# Nanobody mutations against an IrrE N-terminal-like protein

Target, an IrrE N-terminal-like domain-containing protein from Bacillaceae: MIPDTVNVGGIDYKTQKVKDLMSDMDLYGQVTYHNNKIVIDDSMDEQRKEVVFVHELFHAILFEAGYDEHDEEMVRRVSNVLYQVLKDNEFNFNGEG

Starting nanobody, numbered sequentially along its chain: QVQLQESGGGLVQPGGSLRLSCAASGLTHDHYIMSWYRQAPGKERELVATTVSRTGSIQYADSVKGRFTISRDNAKNTVSLQMNSLKPEDTAVYYCNLIVLLETHGEEYWGQGTQVTVSS

Structure prediction before any mutation:
Amino acid sequence: MIPDTVNVGGIDYKTQKVKDLMSDMDLYGQVTYHNNKIVIDDSMDEQRKEVVFVHELFHAILFEAGYDEHDEEMVRRVSNVLYQVLKDNEFNFNGEG
Amino acid sequence: QVQLQESGGGLVQPGGSLRLSCAASGLTHDHYIMSWYRQAPGKERELVATTVSRTGSIQYADSVKGRFTISRDNAKNTVSLQMNSLKPEDTAVYYCNLIVLLETHGEEYWGQGTQVTVSS
Repeated sequence: MIPDTVNVGGIDYKTQKVKDLMSDMDLYGQVTYHNNKIVIDDSMDEQRKEVVFVHELFHAILFEAGYDEHDEEMVRRVSNVLYQVLKDNEFNFNGEG
Repeated sequence: QVQLQESGGGLVQPGGSLRLSCAASGLTHDHYIMSWYRQAPGKERELVATTVSRTGSIQYADSVKGRFTISRDNAKNTVSLQMNSLKPEDTAVYYCNLIVLLETHGEEYWGQGTQVTVSS
């Protein structure tokens, strides 16, 4: 299940689920950088939504890290592996900090 | 430069109706999401209704289903929200929201809001 909010580099990104976002452009998700929103096509099953969410999250990570241009093929390949890492592992970095 | 202008807010008695409009000027792209949000005092802004330009998809918050109707006029780049059977709980500032869907990212715009007050 994808989160309603994710913090990226100290910036909160909100998720908006939009039914039937797709038209003729194969657009399953999108990120806005000035308003920090991740848009996801809500017509996909839950696993597909998660894959697309991690794809858009990686774009947000790259942007907040200072990268202006994102190679879409690299983003797709890396985010697919990142999704599997997140799916197959349980991380808990909440210490007593 | 895209700009959004809301209109149609006001004071109405419970059970009454209002029609809000949002006109988008400077909009040159045809793939976008138009939404209505509202924010009651002391509460977070919440999504009320959404429509997608190319697909015509429409979604409503559960609290307004059957009472509110969103519609879009493509020729005028205008979105309206017909609000029927209004309740005091619908009192809020209503905001128009636009996300223009570009090839690599989206651009989001907000209106200034219009007050709706439902009071007996």

All structures and outcomes here are computed predictions, untested by experiment.

## Step 1: G106Y

Problem: What happens when G106, in the binder's CDR3, becomes tyrosine?

Solution: G106Y scores below the starting design, which remains the current lead. Glycine makes a backbone-to-backbone hydrogen bond with target V31, on a strand. Tyrosine gives that up for other hydrogen bonds and packing on target Q30, V31, T32 and V39, while binder L101 and H105 lose contacts. The ring probably disturbs the loop's close fit.

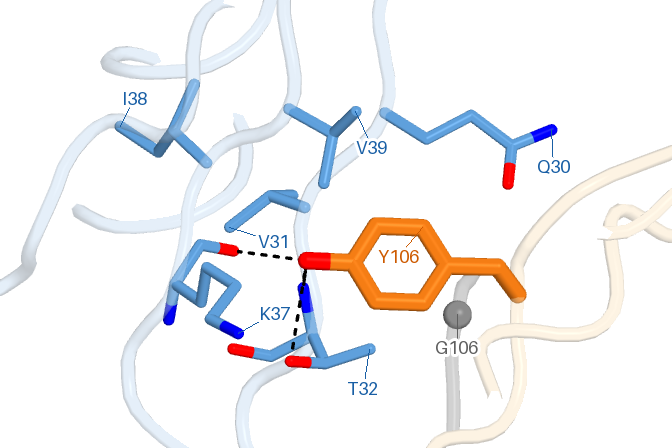
G106Y near target Q30, V31, T32 and V39, with the old side chain gray, the new one orange and target residues blue. Only one of the repeated predictions is pictured each time, with dashes for its possible hydrogen bonds; the text counts only contacts that most of the models share.

## Step 2: I33A and R54Y

Problem: How does the binder fare with I33A in CDR1 and R54Y in CDR2?

Solution: It scores far below the current lead and has no reliable pose. I33 packs on target V18 and L21, whereas R54 only grazes target S23 and M25. Alanine may leave a hydrophobic gap, but either mutation could be responsible.

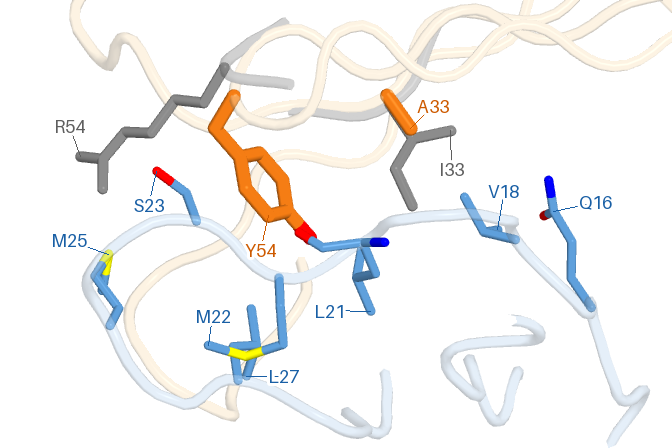
I33A and R54Y overlaid on the earlier pose, near target V18, L21, S23 and M25.

## Step 3: T55G and G106R

Problem: What follows from T55G in CDR2 together with G106R in CDR3?

Solution: The pair scores far below the current lead, and its placement is uncertain. Glycine removes the side chain that hydrogen-bonds to target D20's backbone and packs on D20 and S23. Arginine adds bulk where the binder pairs with target V31. Both are plausible costs.

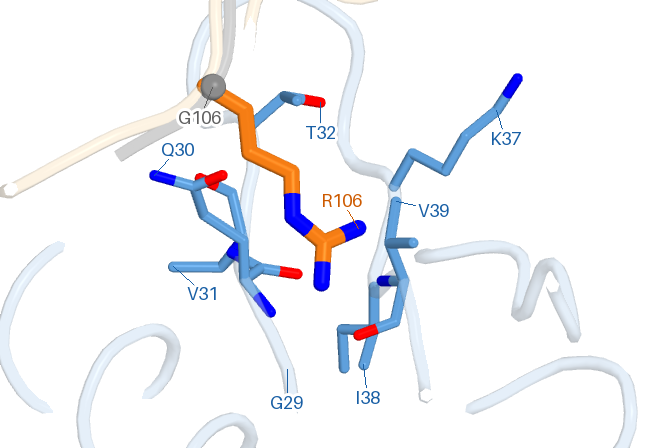
G106R overlaid on the earlier pose, near target Q30, V31 and T32.

## Step 4: E103P and E108N

Problem: What do the CDR3 mutations E103P and E108N do together?

Solution: This variant scores above the current lead and replaces it. E108 forms a salt bridge with target K37. N108 instead packs on target T32 and N35 and hydrogen-bonds with N35, through both its own backbone and the target's. Binder W110 also reaches N35, and I33 reaches target V39. E103 only brushes target Q30, and P103 has no lasting contact, though it may stiffen the loop. This step cannot divide the credit.

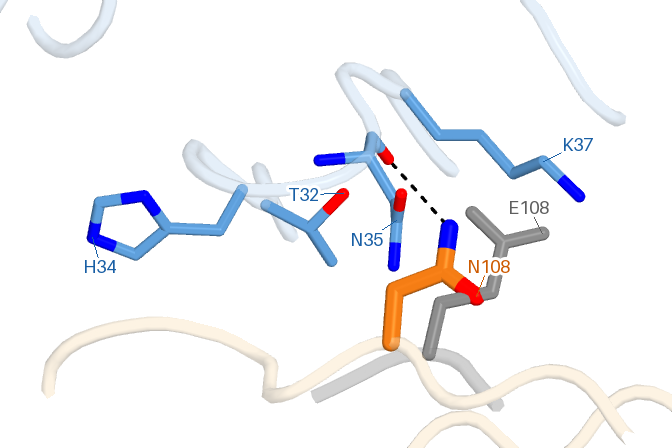
E108N near target T32, N35 and K37.

## Step 5: H31R

Problem: Does H31R in CDR1 change the picture?

Solution: It scores level with the current lead and is not kept. Histidine hydrogen-bonds to the backbone of target L21. The longer arginine bonds to the backbone of M25, in the same helical region, and packs on it, while binder I33 loses target V39. The exchange appears even.

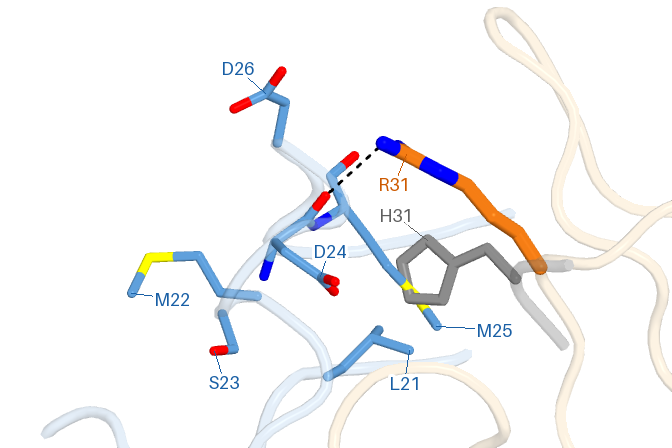
H31R near target L21, D24 and M25.

## Step 6: L101F and G106A

Problem: What if CDR3 takes both L101F and G106A?

Solution: The result scores far below the current lead. F101 adds target L27 to leucine's contacts with L21 and Q30. A106 packs on Q30 but lacks glycine's backbone bond to target V31, and binder L102 loses its bond to Q30. Disrupted backbone pairing is a likely cause, although neither mutation is isolated here.

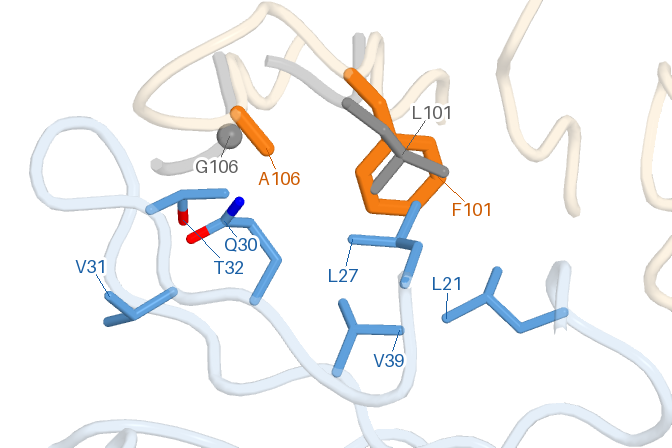
L101F and G106A near target L21, L27, Q30 and V31.

## Step 7: L101G and N108T

Problem: How does CDR3 respond to L101G with N108T?

Solution: The variant scores far below the current lead, with no dependable binding pose. Glycine cannot supply leucine's packing on target L21 and Q30, and the shorter, branched threonine may not reproduce asparagine's bonds to target N35. Either loss could matter.

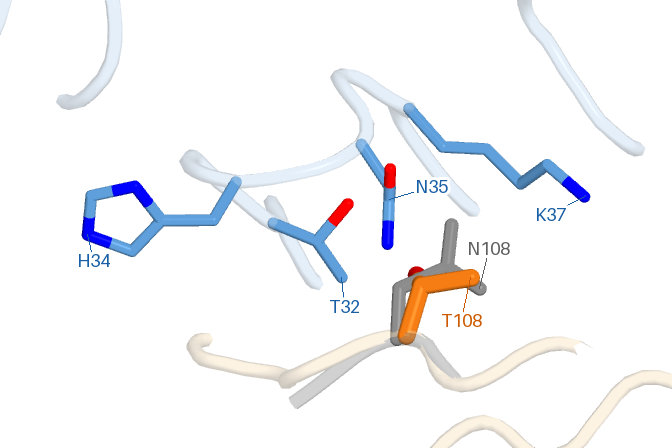
N108T overlaid on the earlier pose, near target T32, N35 and K37.

## Step 8: H31R and L102G

Problem: What comes of pairing H31R in CDR1 with L102G in CDR3?

Solution: The pair scores above the current lead, and both mutations carry forward. R31 again bonds to the backbone of target M25, and G102 keeps leucine's backbone bond to target Q30. Binder I33 and V52 gain packing on M25, and V52 on D24, while T55 and S57 lose contacts with target D20 and K19. Since H31R alone is neutral, L102G appears to make the difference, by itself or with arginine, perhaps by letting the loop settle differently.

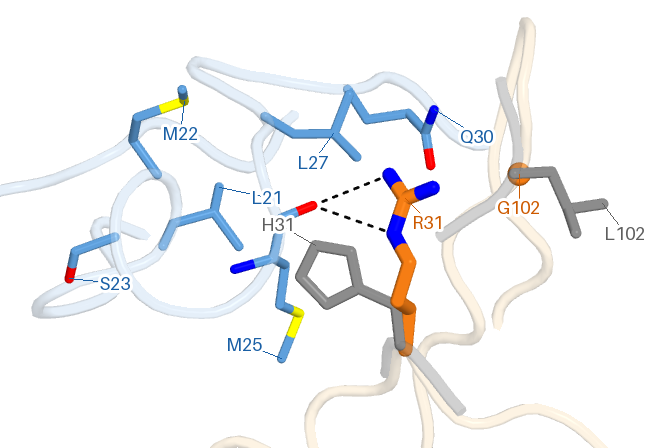
H31R and L102G near target L21, M25 and Q30.

## Step 9: R31Y and R54D

Problem: What if two binder arginines change, through R31Y in CDR1 and R54D in CDR2?

Solution: This design scores far below the current lead and cannot be placed with confidence. In the lead, R31 bonds to target M25's backbone, and R54 packs on target D24 and bonds to it through its own backbone. An aspartate beside D24 could be repelled, but tyrosine's share is unknown.

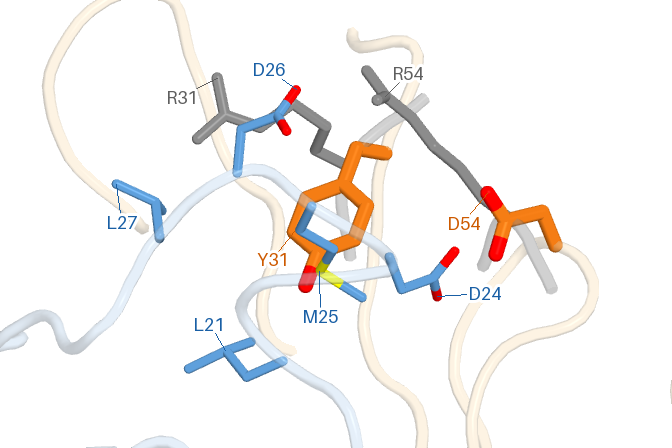
R31Y and R54D overlaid on the earlier pose, near target D24, M25 and D26.

## Step 10: G102S and Y109V

Problem: Where do G102S and Y109V, both in CDR3, leave the design?

Solution: It scores below the current lead. S102 retains the backbone bond to target Q30, and position 109 hardly meets target N35 with either side chain. Farther away, binder R31 trades its bond to target M25 for a salt bridge with D24, and I33 loses target V18 and M25. The cost may be indirect.

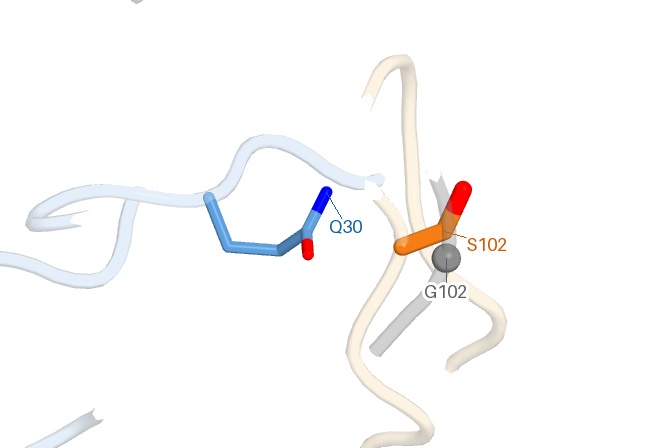
G102S beside target Q30.

## Step 11: N108E

Problem: What does returning CDR3 position 108 to glutamate do?

Solution: N108E scores below the current lead. The salt bridge with target K37 returns, but the hydrogen bonds to N35 and the packing on T32 go, as does binder N97's bond to K37. This single mutation suggests that asparagine's close polar fit is worth more here than the charge pair.

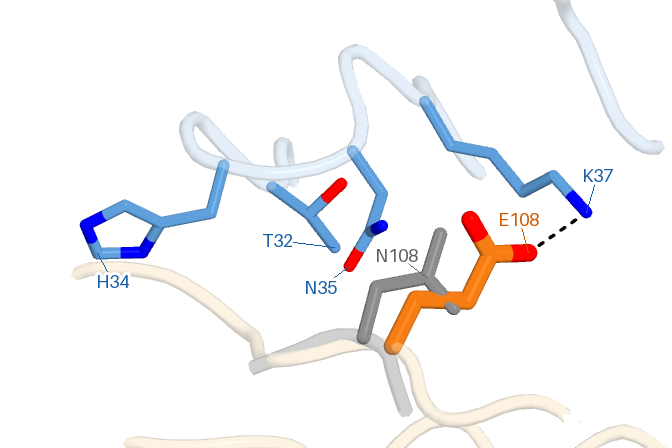
N108E near target T32, N35 and K37.

## Step 12: L101F

Problem: How does L101F in CDR3 fare by itself?

Solution: L101F scores above the current lead and takes its place. Leucine packs on target M25, L27 and Q30. Phenylalanine keeps these and adds L21 and V39, apparently filling a mostly hydrophobic patch between helix and strands. Binder I33 gives up L21, M25 and V39, while I99 gains V39 and framework E44 forms a salt bridge with target K14. The result casts suspicion on G106A in step 6, although the background has since changed.

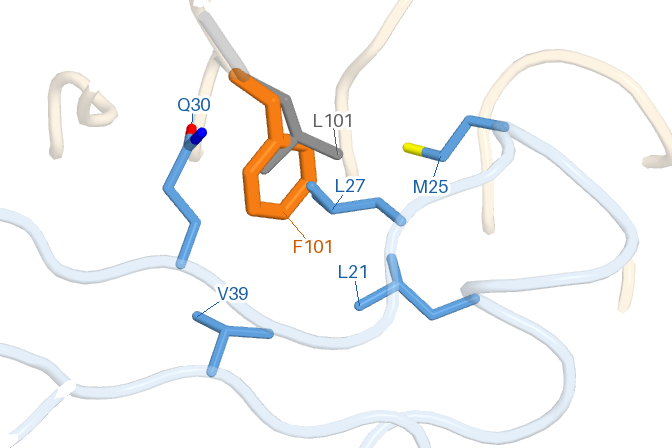
L101F among target L21, M25, L27, Q30 and V39.

## Step 13: I33L

Problem: What is the effect of I33L in CDR1?

Solution: It scores below the current lead. Both isomers pack on target V18. Binder S57 and I99 lose packing on target D20 and V39, while R31, V52 and R54 gain contacts. Side-chain branching may matter, but these mixed changes give no clear explanation.

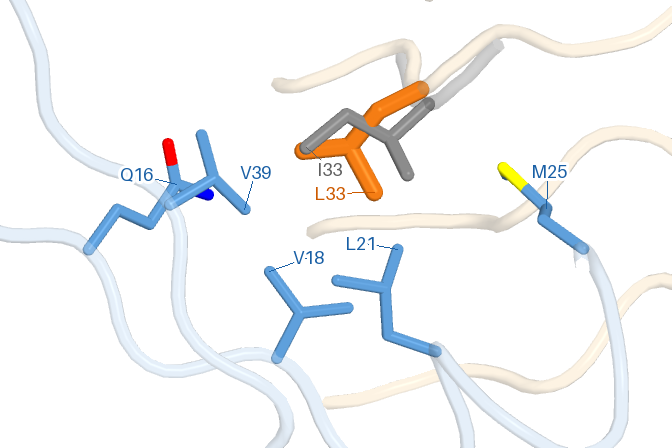
I33L near target V18, L21 and V39.

## Step 14: S53V and F101Y

Problem: How do S53V in CDR2 and F101Y in CDR3 work out?

Solution: Together they score far below the current lead, leaving the pose unresolved. S53 only skims target D24 and M25, whereas F101 sits against L21, M25, L27, Q30 and V39. A hydroxyl may fit poorly in that largely nonpolar patch, though valine could also distort CDR2.

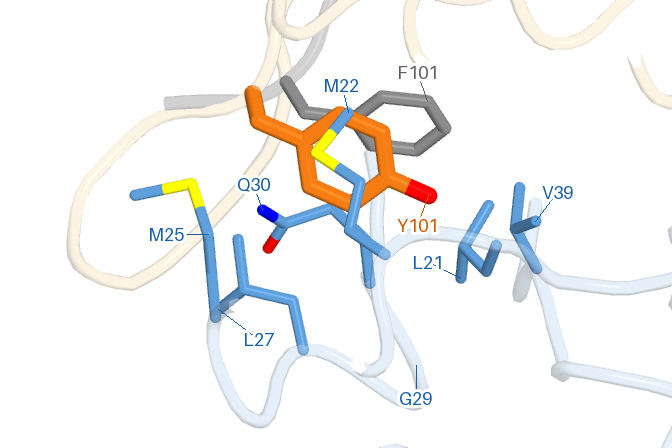
F101Y near target L21, M25, L27, Q30 and V39.

## Step 15: S57N and G106N

Problem: What happens with S57N in CDR2 and G106N in CDR3?

Solution: The variant scores far below the current lead, and no trustworthy pose emerges. S57 hydrogen-bonds to target D20, and G106 uses its backbone to bond with target Q30 and V31. Crowding at 106 would fit the earlier replacements there, but S57N may contribute.

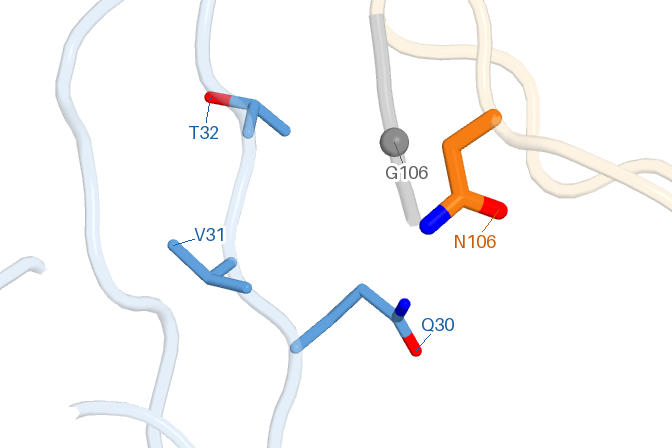
G106N near target Q30, V31 and T32.

## Step 16: R31E

Problem: What does reversing a CDR1 charge with R31E do?

Solution: R31E scores far below the current lead. Arginine packs on target M25 and bonds to its backbone, whereas glutamate packs only on M22. Binder V52, R54 and T55 also lose contacts with target D24. A negative charge is probably unwelcome near the target's acidic D24 and D26.

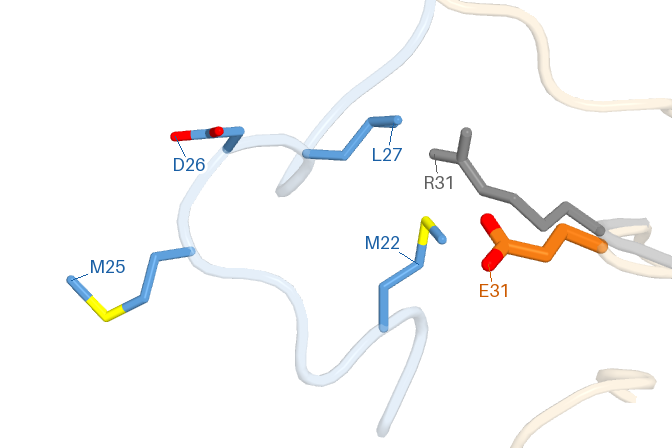
R31E near target M22, M25 and D26.

## Step 17: G102F and Y109H

Problem: How does CDR3 take G102F with Y109H?

Solution: This combination scores far below the current lead. F102 preserves the backbone bond to target Q30, and H109 just brushes target N35, where tyrosine has no stable contact. The contacts do not explain the drop, though the loop may need glycine's flexibility.

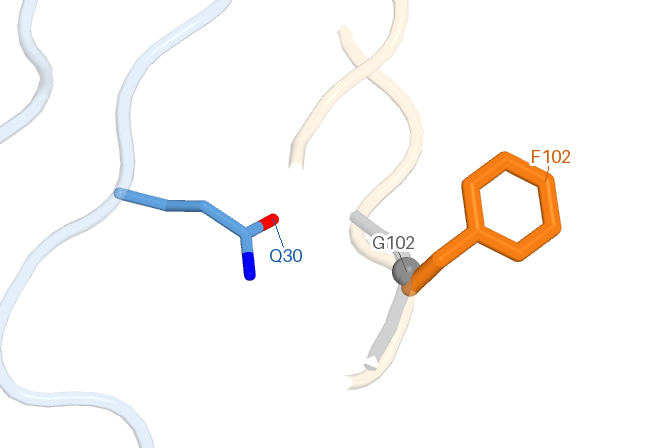
G102F beside target Q30.

## Step 18: Q59I and N108L

Problem: What if Q59I in CDR2 and N108L in CDR3 replace two amides with hydrocarbons?

Solution: The design scores far below the current lead. I59 packs on target V18 and K19 but cannot make glutamine's hydrogen bonds to the backbone of K17 and K19. L108 packs on target N35 and K37 without asparagine's bonds to N35, and binder W110 loses N35 too. Packing seems a poor substitute for these bonds, though the two costs cannot be separated.

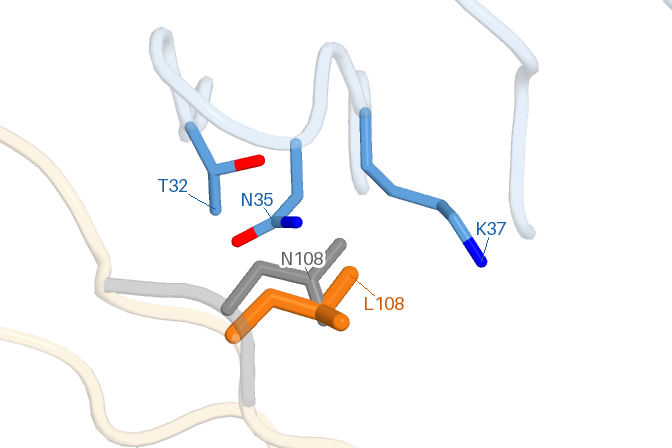
N108L near target T32, N35 and K37.

## Step 19: Q59Y and F101Q

Problem: What results from Q59Y in CDR2 alongside F101Q in CDR3?

Solution: The pair scores far below the current lead, with its position on the target in doubt. Tyrosine removes the amide that bonds to the backbone of target K17 and K19, and glutamine replaces the ring spanning target L21, M25, L27 and V39. Either could undermine the fit.

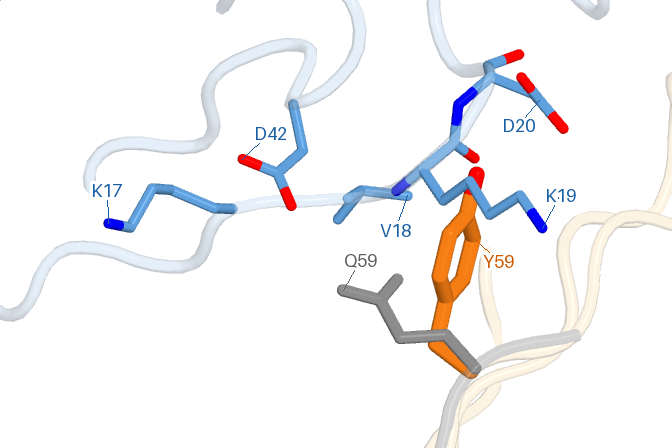
Q59Y overlaid on the earlier pose, near target K17, V18 and K19.

## What this target wants from a binder

The best design is the lead from step 12, carrying H31R, L101F, L102G, E103P and E108N. It scores far above the start, and its predicted interface is confident.

Final sequence: QVQLQESGGGLVQPGGSLRLSCAASGLTHDRYIMSWYRQAPGKERELVATTVSRTGSIQYADSVKGRFTISRDNAKNTVSLQMNSLKPEDTAVYYCNLIVFGPTHGENYWGQGTQVTVSS

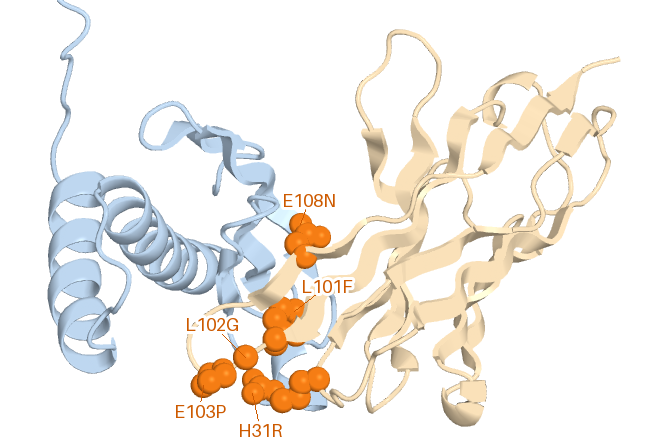
The final complex, with the target pale blue, the binder pale orange and side chains that differ from the start as orange spheres.

The predictions favor a hydrophobic center. Binder F101 covers target L21, M25, L27, Q30 and V39, supported by I99 on K37 and V39 and by I33 on V18. Nearby, they favor glycine at binder positions 102 and 106, whose backbones bond to target Q30 and, for G106, V31.

Around this center, the modelled interface relies on polar side chains. Binder N108 bonds to target N35, Q59 to the backbone of K17 and K19, and R31 to the backbone of M25. Binder R54 and T55 meet target D24, and S57 meets D20. Binder S35, Y37 and T50 bond to target Q16, Y37 and N97 bond to K37, and E44 pairs with K14, though most of these are never varied.

The clearest things to avoid, each tested alone, are glutamate at binder position 31 or 108, tyrosine at 106 and leucine at 33. Paired mutations also argue, less firmly, against a tiny or polar residue at 101, any side chain at 102 or 106, and losing the amides at 59 and 108. Throughout, the predictions tend to favor keeping the backbone hydrogen bonds over trading them for extra packing.